Substitutions in a helical minibinder against an archease domain

The starting design was a 94-residue minibinder that laid its second and third helices against an archease domain-containing protein from the Parcubacteria group.

Target: MTDQGFEILEHTADLRIKAWGKTKEELFKNALRGMAYVQKEEARIKKQESRITKKVQVKSTDMTALLIDFLSEVLTQSQINRVVFFDANFKAFSDTPSADSGQVELEAEIEGIKVDEFDEDIKAVTYHEAEVKQNPEGVYETKIVFDI

Starting design: SEELLREMRALVARAQRGQIGLPEMERQHDRLSDEFGRFLKEFHRAMDDGDLGDLDREDAEADARRLFDAKQAESKAYLDVAEADARERAARGQ

Here is the predicted structure of the unmutated complex.
């Protein structure tokens, strides 16, 4: 048993994951790892290749939107640069809407490796069934549905 | 392609104005998703081959980003139409 913070859910028409974390930042990291796993299956030993880092800044109306917009931006950079991003280091992470903008926001450095091709070409990260909430044990979780 | 971008944006606009029902939205979503998938494969091939026509790599990447953003907006619009349909069906007891 490993607590990797995500799992792939079986479905007939789309690809879904469930992601979780003890903190919202851990949830976001684990959701990113789940997306990376879909893009290029697991434990890709190639993680010792040249590392690529990029900056991401995202603002959204609520935490669920922030997660989806974060993953969407990572996906865009991933497809443009052909990099599987498997980690994030959050430099700023606001989970309370600011008085000025009414938005939550994050700033992260994302880290990945260049690939020749993806196992799955994810077309979009959707809002379908996404809802960041705490379970009875206080762990943050959500489902994420990918358009493939 | 500029045509795909315009089509996705037009579909989003129809959805936002409430001018499309779920059956038609689903057909257009499926069609445009297939076209987008073909765009992705061609984009990666063109970048590998350097076959960018008159564009440099930076311009090609900027064009691609516009398409990625439009596809994300289209996927969101599709969900919004599906949710509106579900609420309407629930209100009718179906």

On one side, binder Phe68 rested on the target helix at Thr76, Gln79 and Ile80, flanked by salt bridges from binder Arg65 to target Glu73 and binder Asp48 to target Arg82. Binder His44 hydrogen-bonded to the backbone of target Gln79. On the other side, binder Lys71, Gln72, Lys76 and Leu79 followed the target's strand and loop from Lys123 to His128. All structures and effects described here were computed, and none was confirmed by experiment.

1. L40Y + K41N was predicted to weaken binding. Binder Leu40 had only grazed the target, and the larger tyrosine did little more, while Asn41 gave up the salt bridge to target Asp121. The binder shifted and lost its Ser33 and Phe36 contacts with target Lys123, perhaps to accommodate the ring.

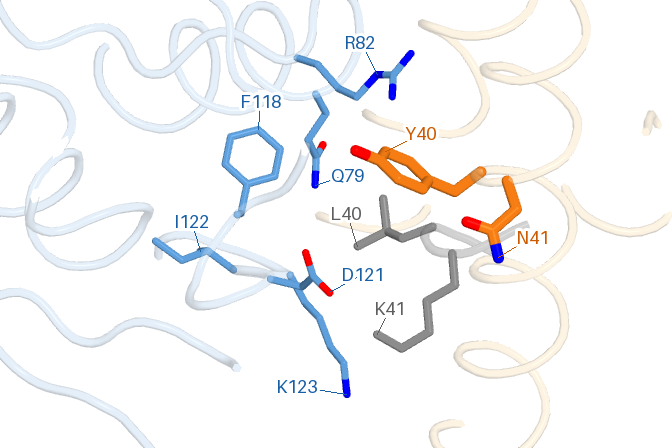
L40Y + K41N near target Gln79, Arg82 and Asp121, with old side chains gray, new ones orange and target residues blue. The close-ups each come from a single predicted structure, whose polar contacts are dashed; the text follows the consensus of the predictions, so the two can differ.

2. L40I + L79F ranked better and became the working design. Ile40 stayed at the fringe, brushing target Gln79. Phe79, on the third helix, packed on target Thr126, His128 and Val145, where leucine had met Tyr127 and His128. A broad ring plausibly covered this loop better, though the two substitutions were not separated.

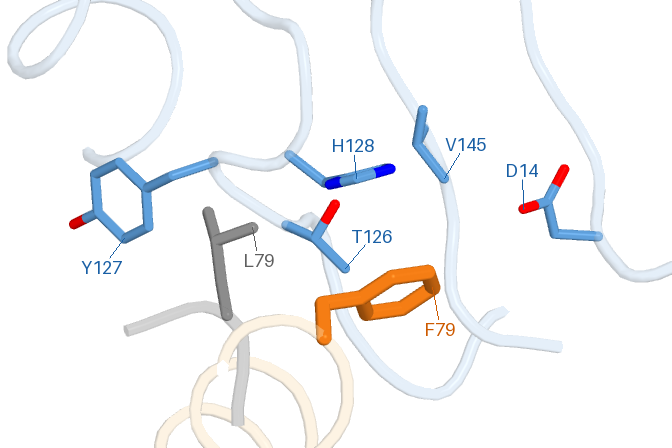
L79F beside target Thr126, Tyr127, His128 and Val145.

3. The calculation disfavored F36Y + F43M. Tyr36 kept the packing on target Lys123 and added a hydrogen bond to Gln79, while position 43 made only glancing contact before and after. The contacts did not explain the decline.

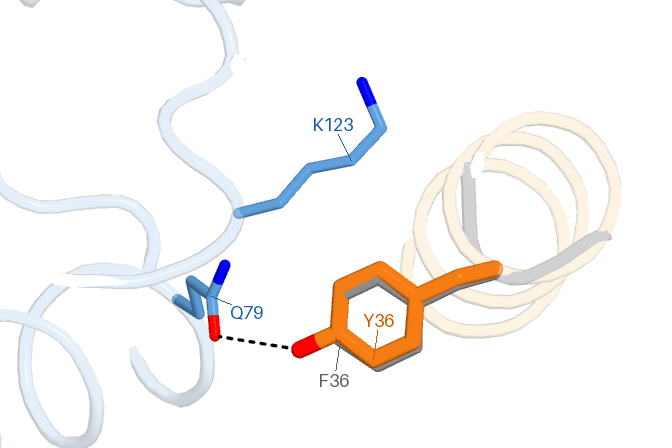
F36Y with target Gln79 and Lys123.

4. K41L + E61S was predicted to be tolerated, with no gain, so the working design stood. Leu41 lost the salt bridge to target Asp121, and Ser61 still touched target Ile80. That bridge appeared dispensable, as ion pairs exposed to water often are.

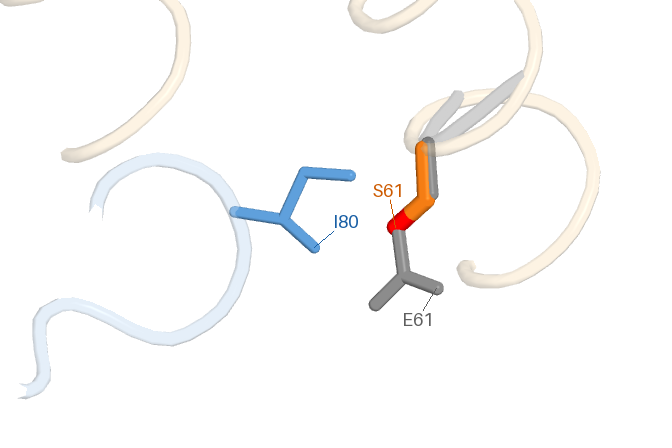
E61S next to target Ile80.

5. Predicted affinity decreased with D48E + R65K. Both residues kept their charges and their salt bridges, to target Arg82 and Glu73 respectively. However, Lys65 no longer packed on target Thr76, suggesting that arginine's long, flat-ended side chain supplied useful surface as well as charge.

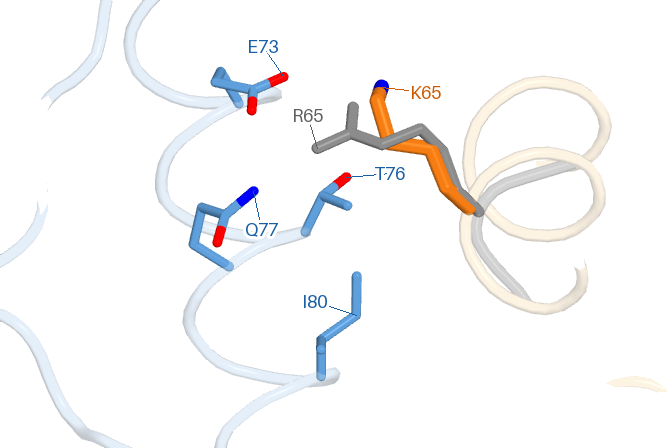
R65K among target Glu73, Thr76 and Ile80.

6. H44R + E61Q ranked far worse. Arg44 gave up histidine's hydrogen bond to the target Gln79 backbone, packed on Arg82 and Phe118, and paired with Asp121, which binder Lys41 released. Gln61 still packed on target Ile80. The lost hydrogen bond and a positive charge beside target Arg82 were the likelier costs.

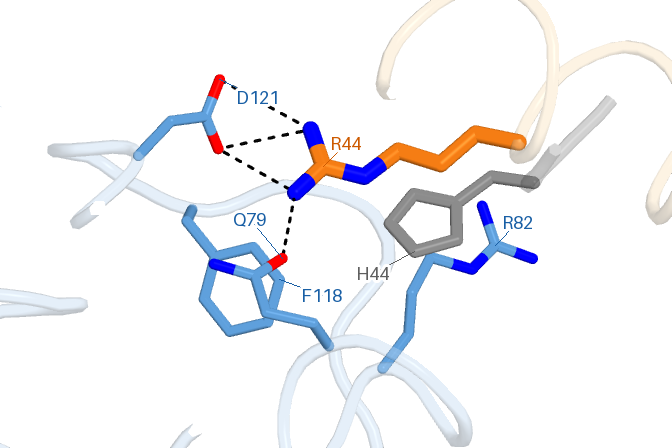
H44R with target Gln79, Arg82, Phe118 and Asp121.

7. K71Y + Y78E was predicted to strengthen binding and was carried forward. Tyr71 traded lysine's salt bridge to target Asp147 for a hydrogen bond and packed on Lys123, Ala124 and Asp147. Glu78 hydrogen-bonded to target His128, where the old tyrosine had no steady partner. Either the wider packing or the new polar contact could have helped.

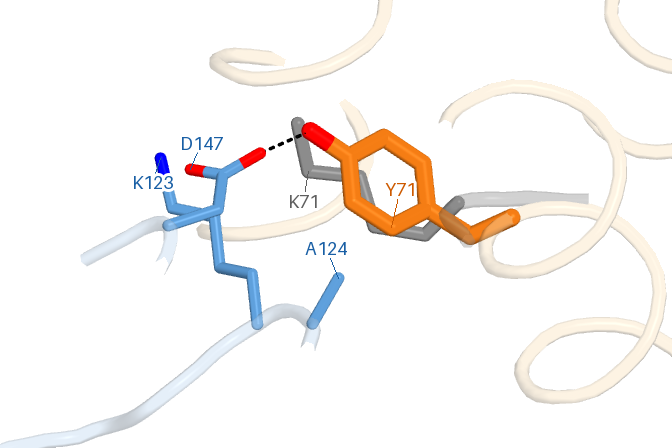
K71Y against target Lys123, Ala124 and Asp147.

8. S33G + F68W ranked about level with the working design and was not kept. Gly33 retained the backbone hydrogen bond to target Lys123 but lost the side-chain one. Trp68 covered target Thr76, Gln79 and Ile80 just as phenylalanine had, so this patch seemed to accept a larger aromatic.

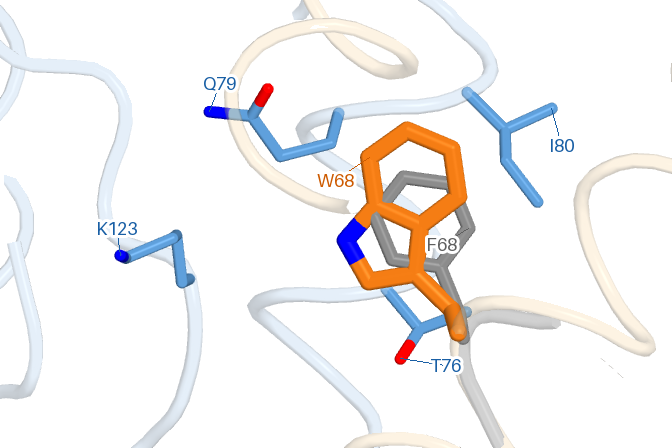
F68W over target Thr76, Gln79 and Ile80.

9. H44K + S75A was predicted to be severely damaging. The mutant could not be placed reliably on the target, leaving no new contacts to interpret. Binder Ser75 had only skimmed target Ala124 and Thr126, whereas His44 had hydrogen-bonded to Gln79 and lain against Arg82, making the lysine the stronger suspect.

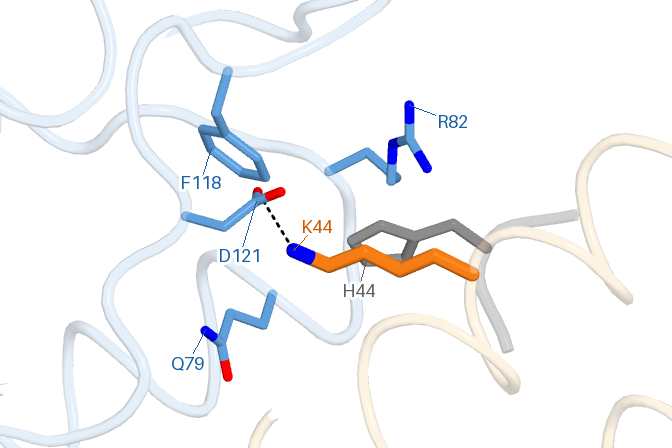
H44K in relation to target Gln79, Arg82 and Asp121.

10. H44S + Y71Q ranked worse. Ser44 hydrogen-bonded to target Arg82 but no longer held Gln79, and Gln71 only brushed target Lys123 and Ala124. Binder Gln72 also lost its bond to the target Val125 backbone. Replacing both rings with smaller polar groups apparently loosened both sides of the interface.

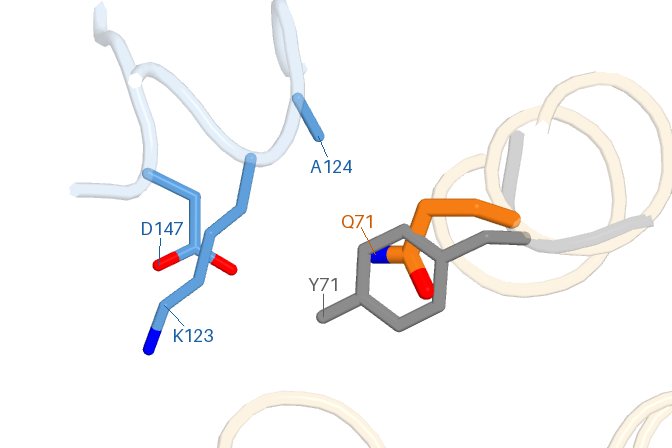
Y71Q beside target Lys123, Ala124 and Asp147.

11. With H44W + Y71Q, predicted affinity decreased sharply. Trp44 kept the bond to the target Gln79 backbone and packed on Arg82 and Phe118, but Gln71 again made little contact and binder Ser33 lost its bonds to target Lys123. Since the previous mutant shared Gln71, tryptophan seemed a poorer fit than serine, possibly through bulk.

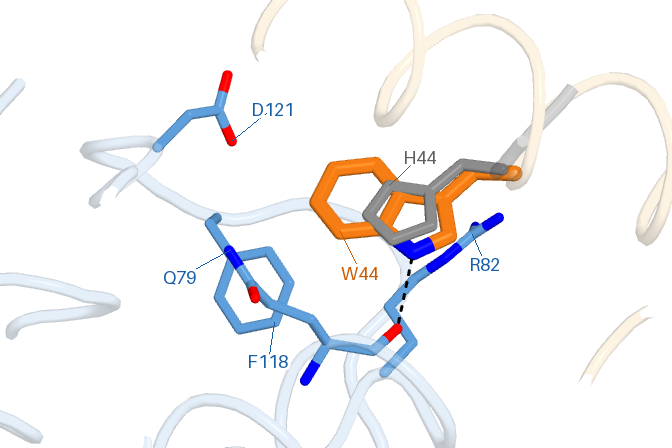
H44W with target Gln79, Arg82 and Phe118.

12. I40Q + K76D was disfavored by the calculation. Ile40 packed on target Lys123 in the working design, and glutamine made only faint contact there. Asp76 added packing on target Thr126 and a bond to the Tyr127 backbone, but binder Glu78 let go of target His128. Placing two acids close together may have unsettled that end.

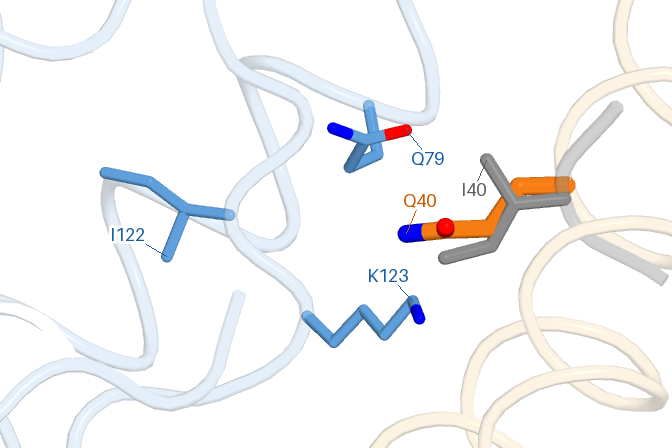
I40Q near target Gln79, Ile122 and Lys123.

13. Y71K + F79Y left predicted affinity essentially unchanged, and the working design stayed. Lys71 restored the salt bridge to target Asp147, while Tyr79 packed on target Tyr127 and His128, as Phe79 did by then. This hinted that Glu78 contributed to the gain in mutant 7, unless Tyr79 was masking a loss here.

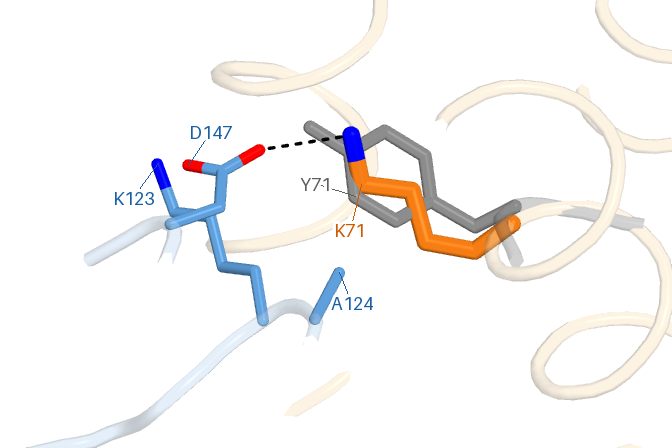
Y71K against target Lys123, Ala124 and Asp147.

14. F36M + F68I was predicted to weaken binding. Met36 lost the packing on target Lys123. Ile68 reached the same three target helix residues as phenylalanine, but neighboring binder Gln72 lost its hydrogen bonds to target Ser72 and Val125. The aromatic rings may have helped seat the helices for those bonds.

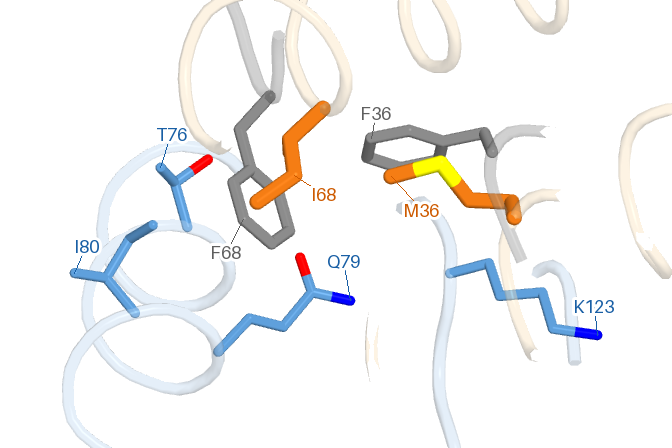
F68I + F36M with target Thr76, Gln79, Ile80 and Lys123.

15. The calculation strongly disfavored D48V + E78P. Val48 could only pack on target Arg82, where aspartate had formed a salt bridge, and Pro78 lost the bond to target His128. Proline also lacks the backbone NH that a helix needs, so it may have distorted the third helix.

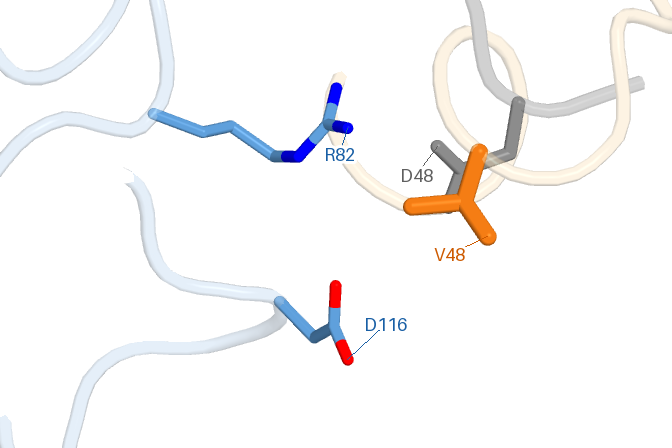
D48V near target Arg82 and Asp116.

16. S33N + R65L ranked worse. Asn33 exchanged serine's hydrogen bonds to target Lys123 for bonds to Asp147 and the Ile148 backbone. Leu65 still packed on target Thr76 and Ile80 but could not pair with Glu73, and the binder shifted. Together with mutant 5, this suggested that position 65 needed both charge and packing.

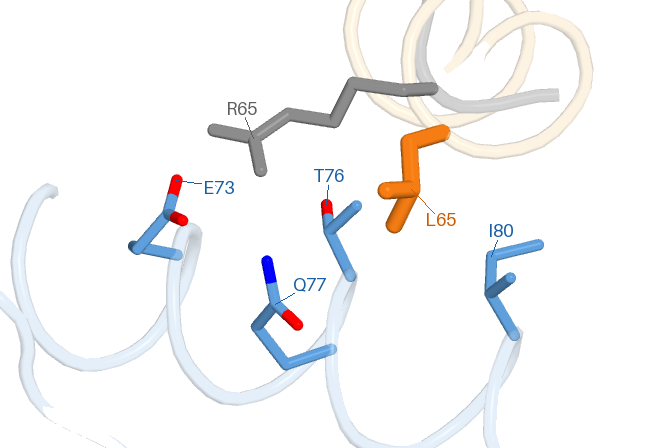
R65L among target Glu73, Thr76 and Ile80.

17. Predicted affinity fell with F68N + F79L. Asn68 kept only target Thr76, leaving Gln79 and Ile80, and Leu79 packed on target Thr126 and His128 but not Tyr127. A small polar residue probably covered the helix patch poorly, although undoing the earlier substitution at 79 could also have contributed.

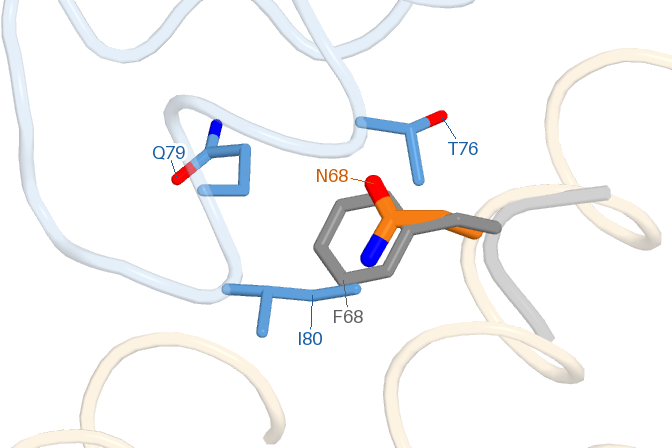
F68N over target Thr76, Gln79 and Ile80.

18. R65Y + Q72V ranked far worse, and no dependable binding arrangement emerged. Tyrosine could not replace arginine's salt bridge to target Glu73, and valine's side chain could not make glutamine's hydrogen bonds to target Ser72 and the Val125 backbone. Losing both polar anchors was a plausible cause.

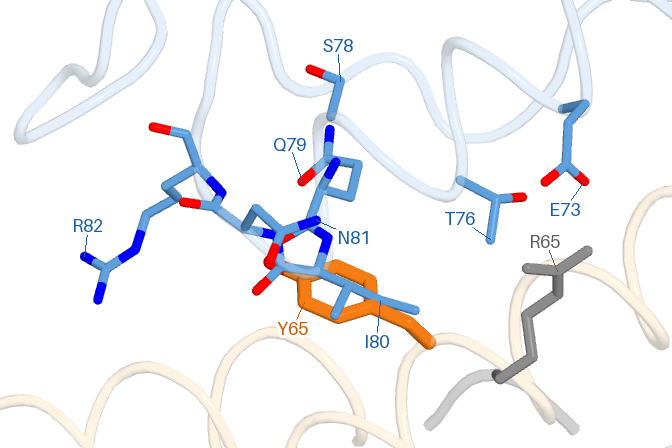
R65Y, overlaid on the working design's pose, with target Glu73, Thr76 and Ile80.

The best design was mutant 7, carrying L40I + K71Y + Y78E + L79F. It ranked far better than the start, and its interface was predicted with confidence.

Final design: SEELLREMRALVARAQRGQIGLPEMERQHDRLSDEFGRFIKEFHRAMDDGDLGDLDREDAEADARRLFDAYQAESKAEFDVAEADARERAARGQ

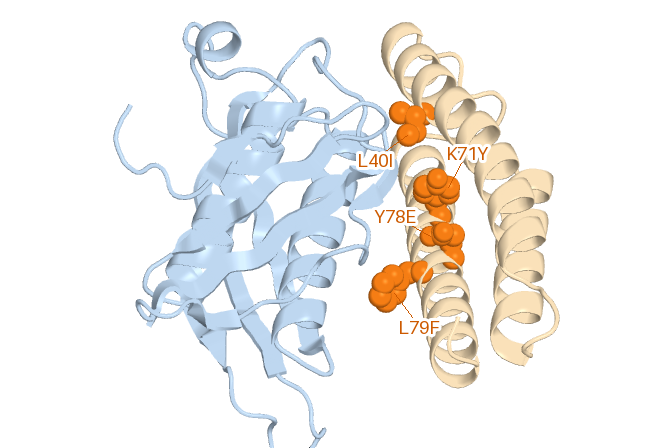
The final complex, with the target pale blue, the binder pale orange and side chains that differ from the start as orange spheres.

Along the target helix and adjoining loop, the predictions favored an aromatic at binder position 68 over target Thr76, Gln79 and Ile80, arginine at 65 for target Glu73, histidine at 44 between target Gln79 and Arg82, and aspartate at 48 facing that arginine. Along the strand side, they favored binder Phe36 and Ile40 on target Lys123, tyrosine or lysine at 71 for target Asp147, and glutamine at 72 linking target Ser72 and Val125. Target His128 was best served by glutamate at 78 and an aromatic at 79. Binder positions 41 and 61 looked more forgiving.

Because substitutions came in pairs, these preferences remain inferences. The predictions argued against replacing binder His44, especially with a long basic or bulky residue, and against smaller nonaromatic residues at 68, proline in the third helix, and trading the polar anchors at 48, 65 and 72 for hydrophobic side chains.